Researcher: An isoleucine on one strand of the target lies where all three binding loops of a nanobody meet. The target is acetyl-CoA acetyltransferase from Bacillales.

Its sequence is: MGIQAGMQQRVLYQADNQYVQNLKSVRHHLHNVCRQHVNQLVQVQTMDGQIVTGRILGCDRGLFYLGVQQHGGQRAFFGSSDEAILTLVLYELLVITLLYT

The starting nanobody is: QLQLVESGGGLVQAGGSMRLSCAASGTIENYIMGWHRQAPGKQRELVARIISRFPQYDDSVKGRFTISRDNTKNTVYLQMNSLKVEDTAVYYCAARELPPGKPDSDSPIYWGQGTQVTVSS

Computed backbone of the complex, before any changes:
Amino acid sequence: MGIQAGMQQRVLYQADNQYVQNLKSVRHHLHNVCRQHVNQLVQVQTMDGQIVTGRILGCDRGLFYLGVQQHGGQRAFFGSSDEAILTLVLYELLVITLLYT
Amino acid sequence: QLQLVESGGGLVQAGGSMRLSCAASGTIENYIMGWHRQAPGKQRELVARIISRFPQYDDSVKGRFTISRDNTKNTVYLQMNSLKVEDTAVYYCAARELPPGKPDSDSPIYWGQGTQVTVSS
């Protein structure tokens, strides 16, 4: 019976503990915002400069789901002929603005 | 290529209940899953969809139908209660990949073959 030597490891990157705690706090906060404002119309700004208007459908496991109006092209998967579903990465969100109508 | 197979359809009396199942050939975690139906002479219409764990329903079925998913079994369900004759249709399972940062409209729709549901008065 041969005994295989254990695999050696080298850490290539380790996030700072304070940074990790800040991310967890932001995640919790954004999940609460999402939960409290489901189906409400918002404008979202992202780190990459996207500005998107849509209805909050939910957020889960670091993803943020918006229903957005679609002009032209393929019909939306659900009911509304002009609504598509956009997935955004939750940590890339900079501003979420509630839009009153 | 995701393949979808529906089961559980049949004949039921009005007011009754029925549960449909849709078995997928692969992992469904990153898919929007849904049920559509098509009555004779009508266009296929959305009944329900589930985005992650967040269901949405057509108004005609709210409070009567429940969509759910089990990602560990790659299966989606439609529980149909208080069935009406108007619910008679072929029911199709549908799936659409939802990649991060892109709208679902960029992805193709995969369809099952359908299962007949007939509600008799």
């Amino acid at each position: 019976m041969g005994i295989q030597a254990g695999m050696q490891q080298r850490v290539l990157y380790q996030a700072d503990n304070q940074y990790v705690q800040n991310l967890k706090s932001v995640r919790h906060h954004l999940h609460n915002v999402c939960r409290q404002h489901v189906n409400q119309l918002v404008q979202v700004q992202t780190m990459d400069g996207q500005i998107v208007t849509g209805r909050i459908l939910g957020c889960d496991r670091g993803l943020f789901y918006l229903g957005v109006q679609q002009h032209g092209g393929q019909r939306a998967f659900f009911g509304s002929s002009d609504e598509a579903i956009l997935t955004l990465v939750l940590y890339e969100l900079l501003v979420i603005t509630l839009l009153y109508t | 290529q995701l393949q979808l197979v529906e089961s559980g359809g049949g004949l039921v009396q009005a007011g009754g209940s029925m549960r449909l199942s849709c078995a997928a050939s692969g992992t469904i975690e990153n898919y929007i899953m849904g049920w559509h139906r098509q009555a004779p002479g009508k266009q296929r219409e959305l009944v329900a969809r589930i985005i992650s764990r967040f269901p949405q329903y057509d108004d005609s079925v709210k409070g009567r139908f429940t969509i759910s998913r089990d990602n560990t079994k790659n299966t989606v369900y439609l529980q149909m209660n208080s069935l009406k004759v108007e619910d008679t249709a072929v029911y199709y399972c549908a799936a659409r990949e939802l990649p991060p940062g892109k709208p679902d409209s960029d992805s193709p729709i995969y369809w099952g073959q359908g299962t007949q549901v007939t509600v008799s008065s």

How do they fit together?

Modeller: The structures and every effect on binding come from computational prediction, with nothing measured. Numbering runs sequentially along each chain and follows no antibody scheme.

That isoleucine is target I85. The binder's CDR3 loop runs alongside it, forming backbone hydrogen bonds with target I85 and T87. CDR2 covers target Y65 and the stretch from G58 to D60, with salt bridges to target D60 and E83, while CDR1 makes a salt bridge to target R61. Several loop and framework side chains also lie against target F77 and F78. Each variant is compared with the working design, meaning the best so far.

Researcher: What does R96K do in the binder's CDR3?

Modeller: It is predicted to be harmless but brings no gain, so R96 stays. The arginine rests against target F77, whereas the shorter lysine finds no lasting partner. The pose shifts, bringing binder I51 and F54 onto target L57 while some contacts with target F77, F78 and I85 drop away. These changes may offset one another.

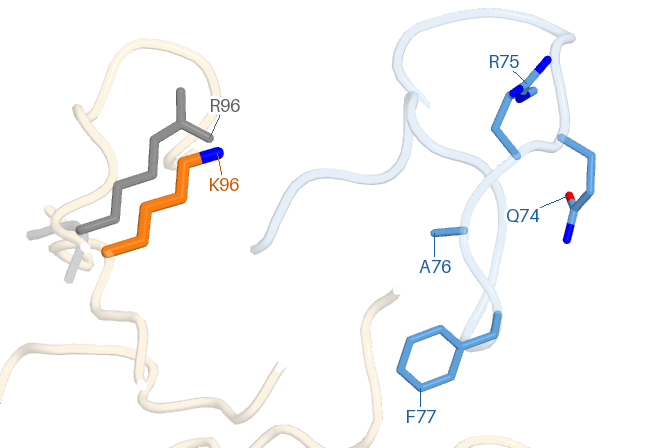
Binder R96K beside target R75, A76 and F77, with the old side chain in gray, the new one in orange and target residues in blue. The close-ups each come from a single predicted structure, whose polar contacts are dashed; the text counts only contacts that most of the models share.

Researcher: And P99R, further along that loop?

Modeller: This variant is a better predicted binder and becomes the working design. The contacts do not explain why. Both residues only graze target T87, and the change elsewhere puts binder R49 near target R55, an approach of like charges that would hardly be expected to help. Removing proline's constraint on the backbone may suit the loop.

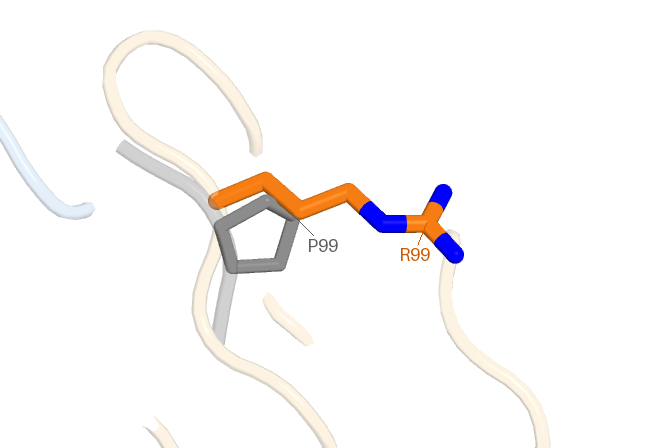
Binder P99R, with no target residue near enough to be drawn.

Researcher: How does D104V in CDR3 fare?

Modeller: It is a far poorer predicted binder, and D104 is kept. Valine preserves the main-chain hydrogen bond and the packing with target I85, but it cannot make the additional bond from the aspartate side chain to the I85 backbone. Contacts elsewhere are both gained and lost. My inference is that the side-chain bond helps hold CDR3 against the strand, and that a nonpolar group cannot stand in for it.

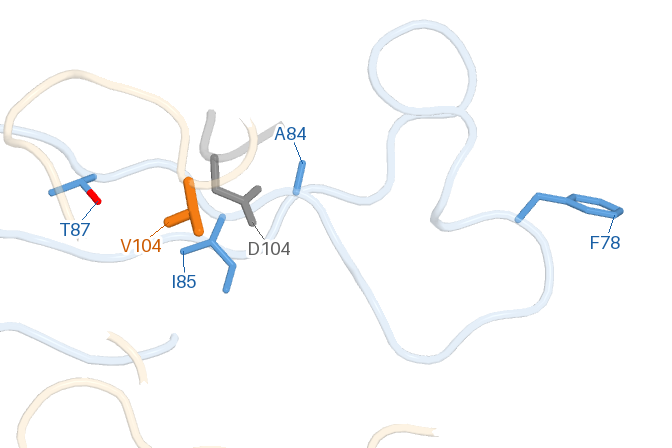
Binder D104V with target F78, A84, I85 and T87.

Researcher: What about G101W in the same loop?

Modeller: That is computed to be unfavorable, so glycine remains. The backbone hydrogen bond to target T87 survives, and the tryptophan adds contacts with target T46, L88, V89 and E92. Meanwhile binder R49 leaves target F78, and binder A94 and R96 leave target F77. The loop may need glycine's small size or backbone freedom here. A side chain can touch more of the target and still make the design worse overall.

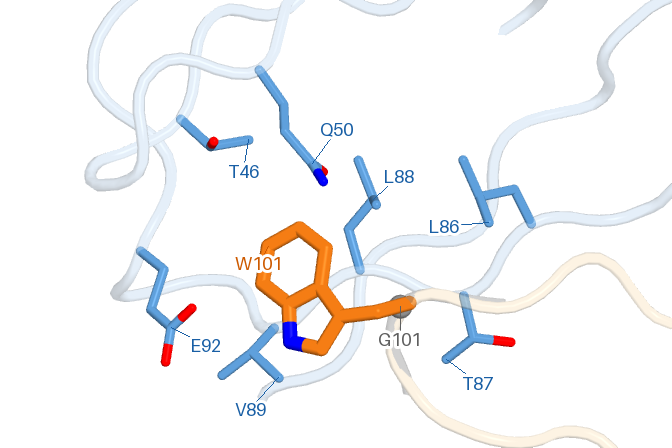
Binder G101W among target T46, T87, L88, V89 and E92.

Researcher: What happens with I109M, toward the end of CDR3?

Modeller: It is level by the score and is not carried forward. Isoleucine leans on target F77, while the more flexible methionine has no settled contact. Binder H36 and A94 also lose their packing against F77, which suggests that this ring contributes little to the predicted binding.

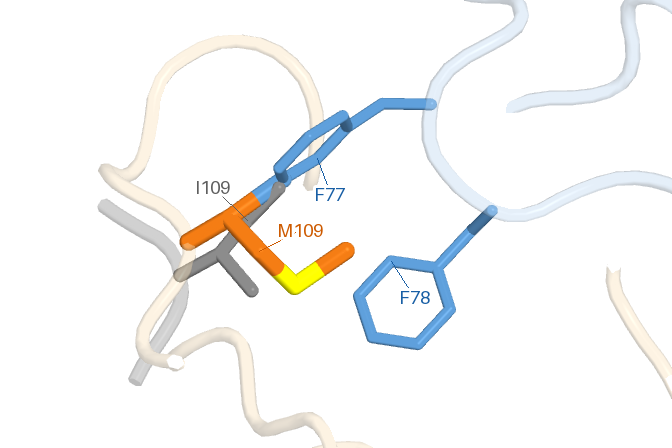
Binder I109M near target F77 and F78.

Researcher: In CDR2, what is the effect of R49W?

Modeller: It is computed to be neutral, and R49 stays. Arginine forms a salt bridge with target E83 and touches F78 and I85, but it also sits near the positive target R55. Tryptophan exchanges all of that for contact with target F77, which binder H36, A94 and I109 no longer rest against. Losing an attraction and a repulsion together may leave little net change.

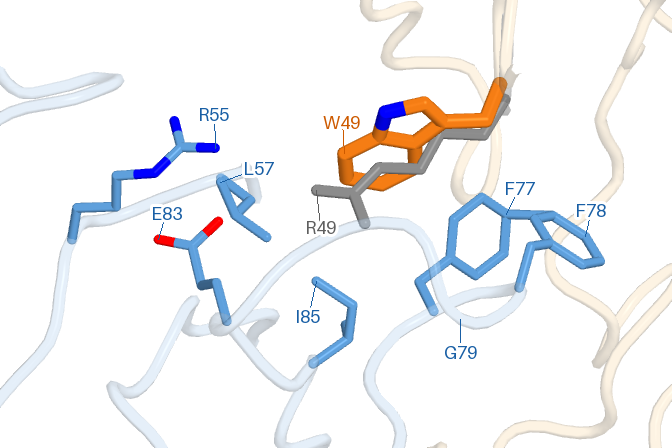
Binder R49W with target R55, F77, F78, E83 and I85.

Researcher: And D104W, back in CDR3?

Modeller: It is predicted to be very harmful and is set aside. Aspartate provides hydrogen bonds and packing at target I85, but with tryptophan the complex has no reliable predicted arrangement, so I cannot describe new contacts. Like valine, tryptophan lacks the carboxylate that bonds to the target backbone, and its bulk may be a further problem.

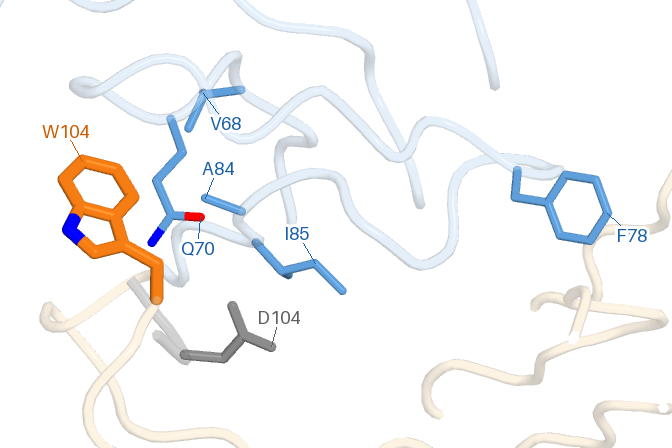
Binder D104W with target V68, Q70, F78, A84 and I85.

Researcher: How does K102Y in that loop compare?

Modeller: It is about as good a predicted binder as the working design, which keeps K102. Lysine and tyrosine both merely skim target I85, L86 and T87, so neither side chain seems to do much there. The pose moves, separating binder H36 from target F77 and binder L46 from target F78, at no evident cost.

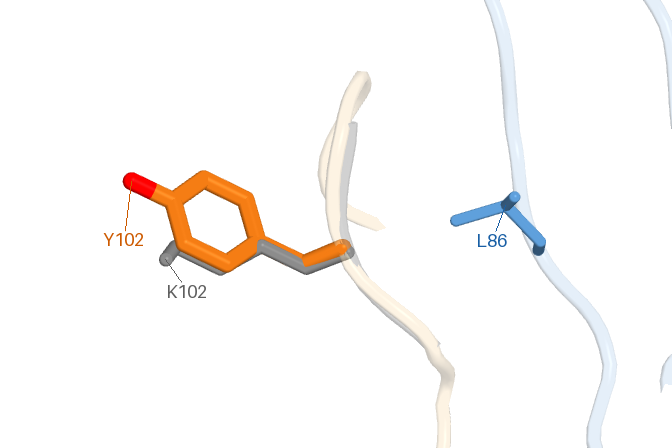
Binder K102Y next to target L86.

Researcher: What does A94L do at the base of CDR3?

Modeller: It is predicted to make little difference and is not adopted. Alanine touches target F77, yet the larger leucine holds no consistent contact. Binder H36 and L46 lose their packing on the target's F77 and F78, while binder R49 and Q56 gain hydrogen bonds to target E83, perhaps in compensation.

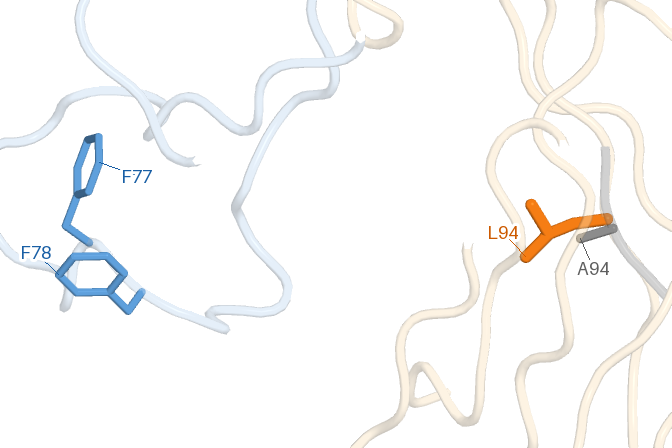
Binder A94L near target F77 and F78.

Researcher: What if binder position 109 takes leucine, as I109L?

Modeller: The variant is equivalent by the score, so I109 remains. Contact with target F77 gives way to a glancing approach to target R75. Methionine and leucine both surrender the F77 contact without a penalty, which strengthens the inference that it is dispensable.

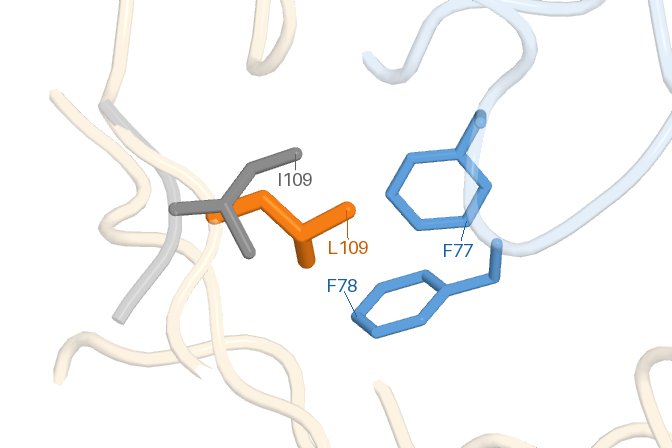
Binder I109L with target F77 and F78.

Researcher: And R49L in CDR2?

Modeller: That is predicted to be harmless, though it does not displace the working design. Leucine keeps the contact with target F78 but loses target I85, the E83 salt bridge and the closeness to R55. Binder L46 picks up target G79, and binder I51 picks up target L57. With tryptophan also tolerated, position 49 does not appear to need a charge.

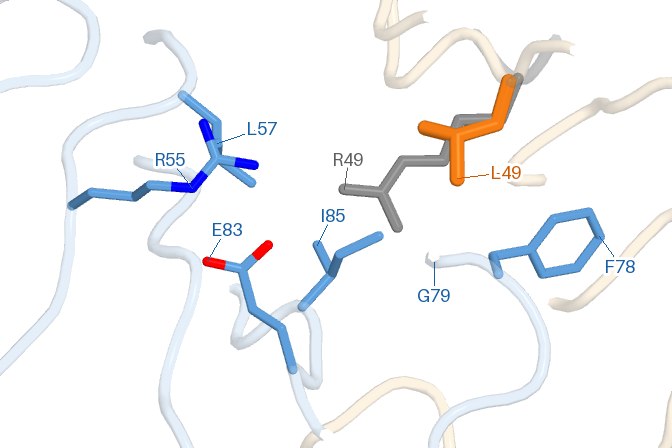
Binder R49L with target R55, L57, F78, E83 and I85.

Researcher: What comes of a larger ring in CDR2, with F54W?

Modeller: It is computed to be neither favorable nor unfavorable, and F54 is retained. Phenylalanine lies across target G58, C59, D60 and Y65. Tryptophan still meets G58, but reaches toward target C34, R35 and V38 and hydrogen bonds to the C59 backbone. Some binder contacts with target F77 and F78 disappear too. This surface seems to accommodate either aromatic ring, each in its own way.

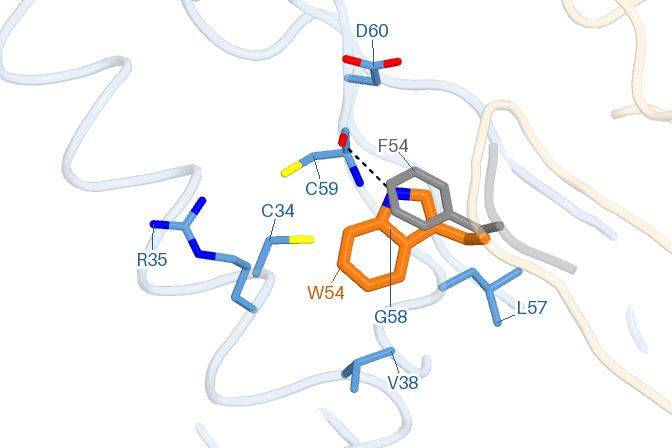
Binder F54W with target C34, R35, V38, G58, C59 and D60.

Researcher: How about P103L in CDR3?

Modeller: It is superior by the score and joins P99R in the working design. Proline only brushes target Q70, A84, I85 and L86, whereas leucine settles against L86. That adds a nonpolar contact between target I85 and T87, the residues to which the loop is hydrogen bonded. It plausibly reinforces that pairing, although freeing the backbone from proline could also contribute.

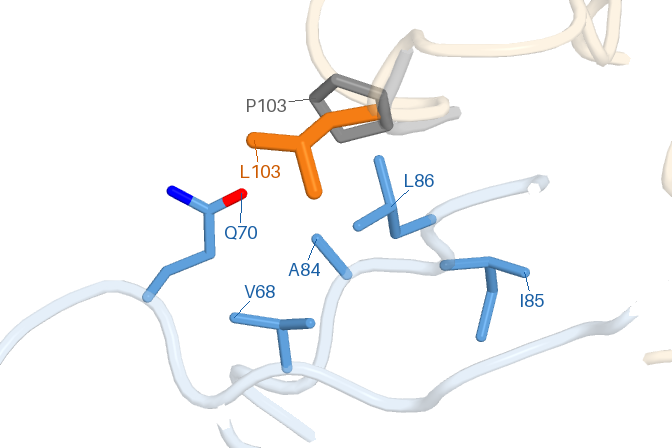
Binder P103L with target Q70, A84, I85 and L86.

Researcher: What does I51V do in CDR2?

Modeller: It gives a comparable predicted binder, and I51 stays. Valine is a carbon smaller but touches the same target residues, Y65 and I85. The smaller branched side chain apparently covers enough of this hydrophobic patch.

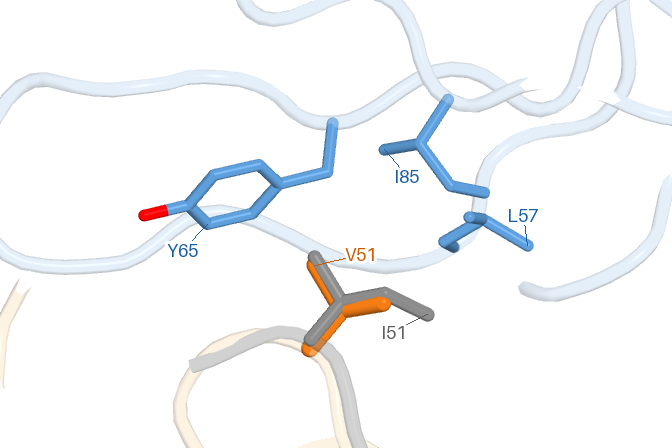
Binder I51V with target L57, Y65 and I85.

Researcher: And the same exchange in CDR1, I32V?

Modeller: That substitution is predicted to be helpful and is carried forward. In the working design, binder I32 rests against target I85 alone, and valine does likewise, so the contacts leave the gain unexplained. A smaller residue might fit more comfortably among the loops, but that is conjecture.

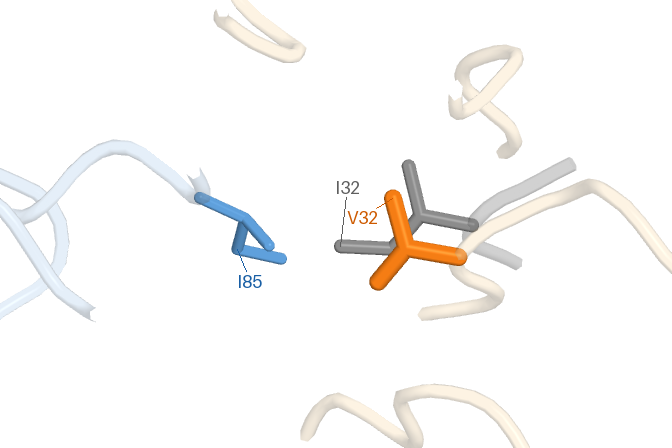
Binder I32V beside target I85.

Researcher: How does I51L in CDR2 come out?

Modeller: It is computed to be neutral and is not kept. Leucine maintains the contacts with target Y65 and I85 and also reaches L57. Elsewhere the binder gains contacts with target F77 and F78, while its R49 loses the salt bridge to target E83. The wider nonpolar coverage brings no net advantage.

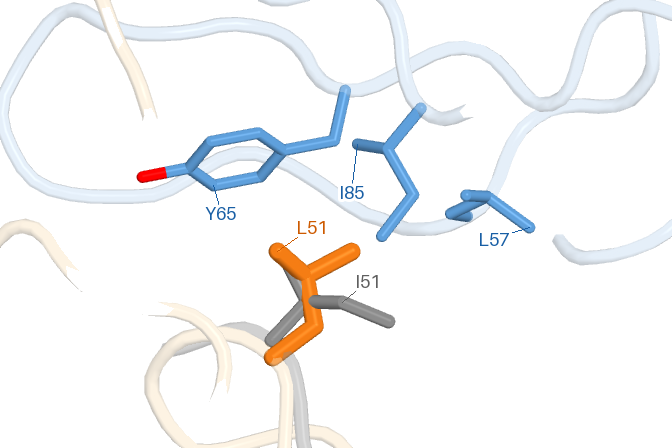
Binder I51L with target L57, Y65 and I85.

Researcher: What about Q56M, also in CDR2?

Modeller: It is about even by the score, leaving Q56 in place. Glutamine lies against target L57, while methionine makes only faint contact with target F78, G79 and S80. Binder R49 loses its E83 salt bridge and I85 packing on the target, as contacts form around target F77 and F78. The interface seems able to absorb this rearrangement.

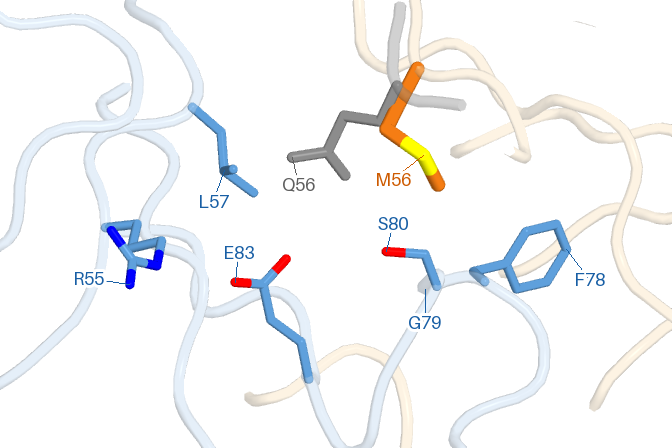
Binder Q56M with target L57, F78, G79, S80 and E83.

Researcher: What does I51V do now that the binder carries V32?

Modeller: It is again predicted to be harmless, with no gain to carry forward. Valine still meets target Y65 and I85, as isoleucine does. Taken with the leucine variant, this suggests that the exact shape of the aliphatic side chain matters little here.

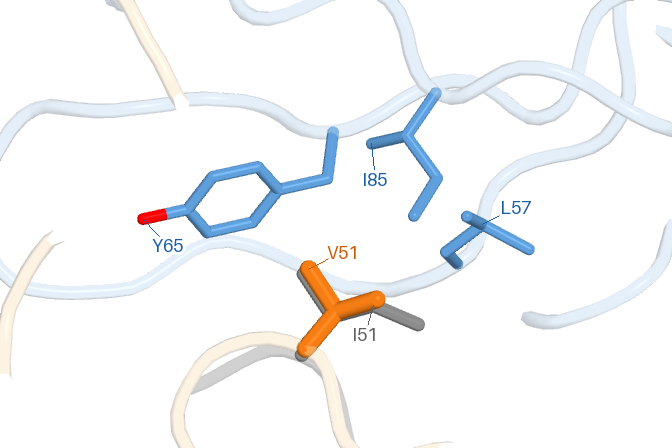
Binder I51V shown with target L57, Y65 and I85.

Researcher: And Q56T in CDR2?

Modeller: The variant is a similar predicted binder, so the working design is unchanged. The shorter threonine gives up target L57 and has no stable partner, while binder L103 gains contact with target A84. Neither substitution at position 56 carries a cost, so its contact with L57 looks optional.

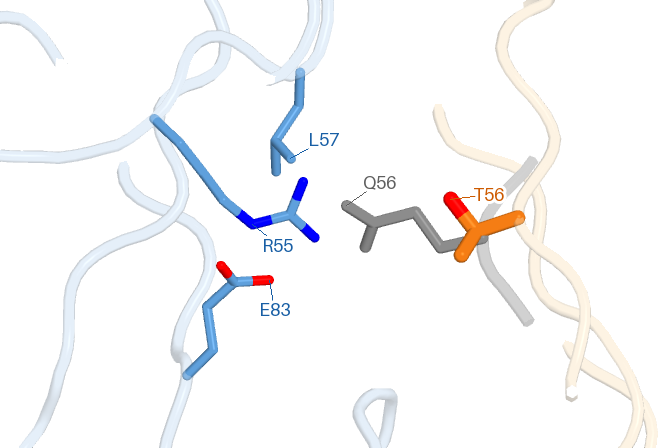
Binder Q56T with target R55, L57 and E83.

Researcher: Which design ranks highest overall?

Modeller: The one carrying P99R, P103L and I32V. It is a far better predicted binder than the start, and its interface is modelled with confidence.

Its sequence is: QLQLVESGGGLVQAGGSMRLSCAASGTIENYVMGWHRQAPGKQRELVARIISRFPQYDDSVKGRFTISRDNTKNTVYLQMNSLKVEDTAVYYCAARELRPGKLDSDSPIYWGQGTQVTVSS

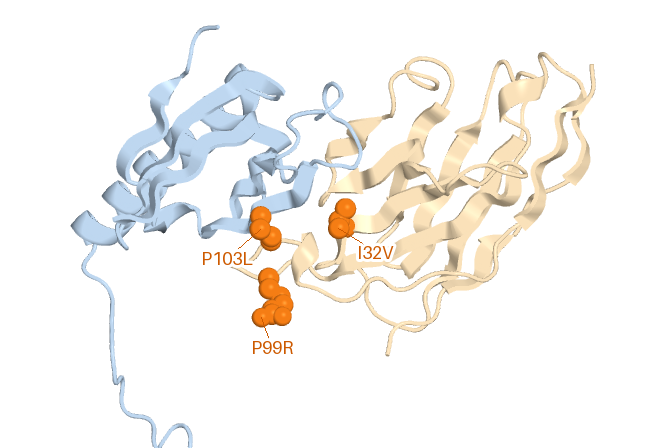
The whole final complex, with the target in pale blue, the binder in pale orange and the side chains that differ from the start as orange spheres.

Researcher: What does this target want from a binder?

Modeller: The predictions favor a CDR3 that pairs with the target strand from I85 to T87. In the best design, binder G101 and K102 make backbone hydrogen bonds with target T87, and binder D104 bonds to target I85 through both backbone and side chain. The preferred residues are glycine at 101, leucine at 103 to meet target L86, and above all aspartate at 104. Arginine is favored over proline at 99, for no clear reason in the contacts.

Around target I85 and Y65, the favored binder has aliphatic side chains at 32, 51 and 98. Valine is preferred to isoleucine at 32, while isoleucine, valine and leucine all serve at 51. Either phenylalanine or tryptophan at binder position 54 can cover the area around target G58. Binder E29 pairs with target R61, and binder S52 and R53 with target D60, though no variant tests these residues or L98.

The predictions argue against nonpolar or bulky replacements for binder D104, and against a large ring at 101. They are tolerant of the substitutions tried at binder positions 49, 56, 94, 96, 102 and 109, and give little reason to pursue target F77 and F78, with which the best design keeps no steady contact.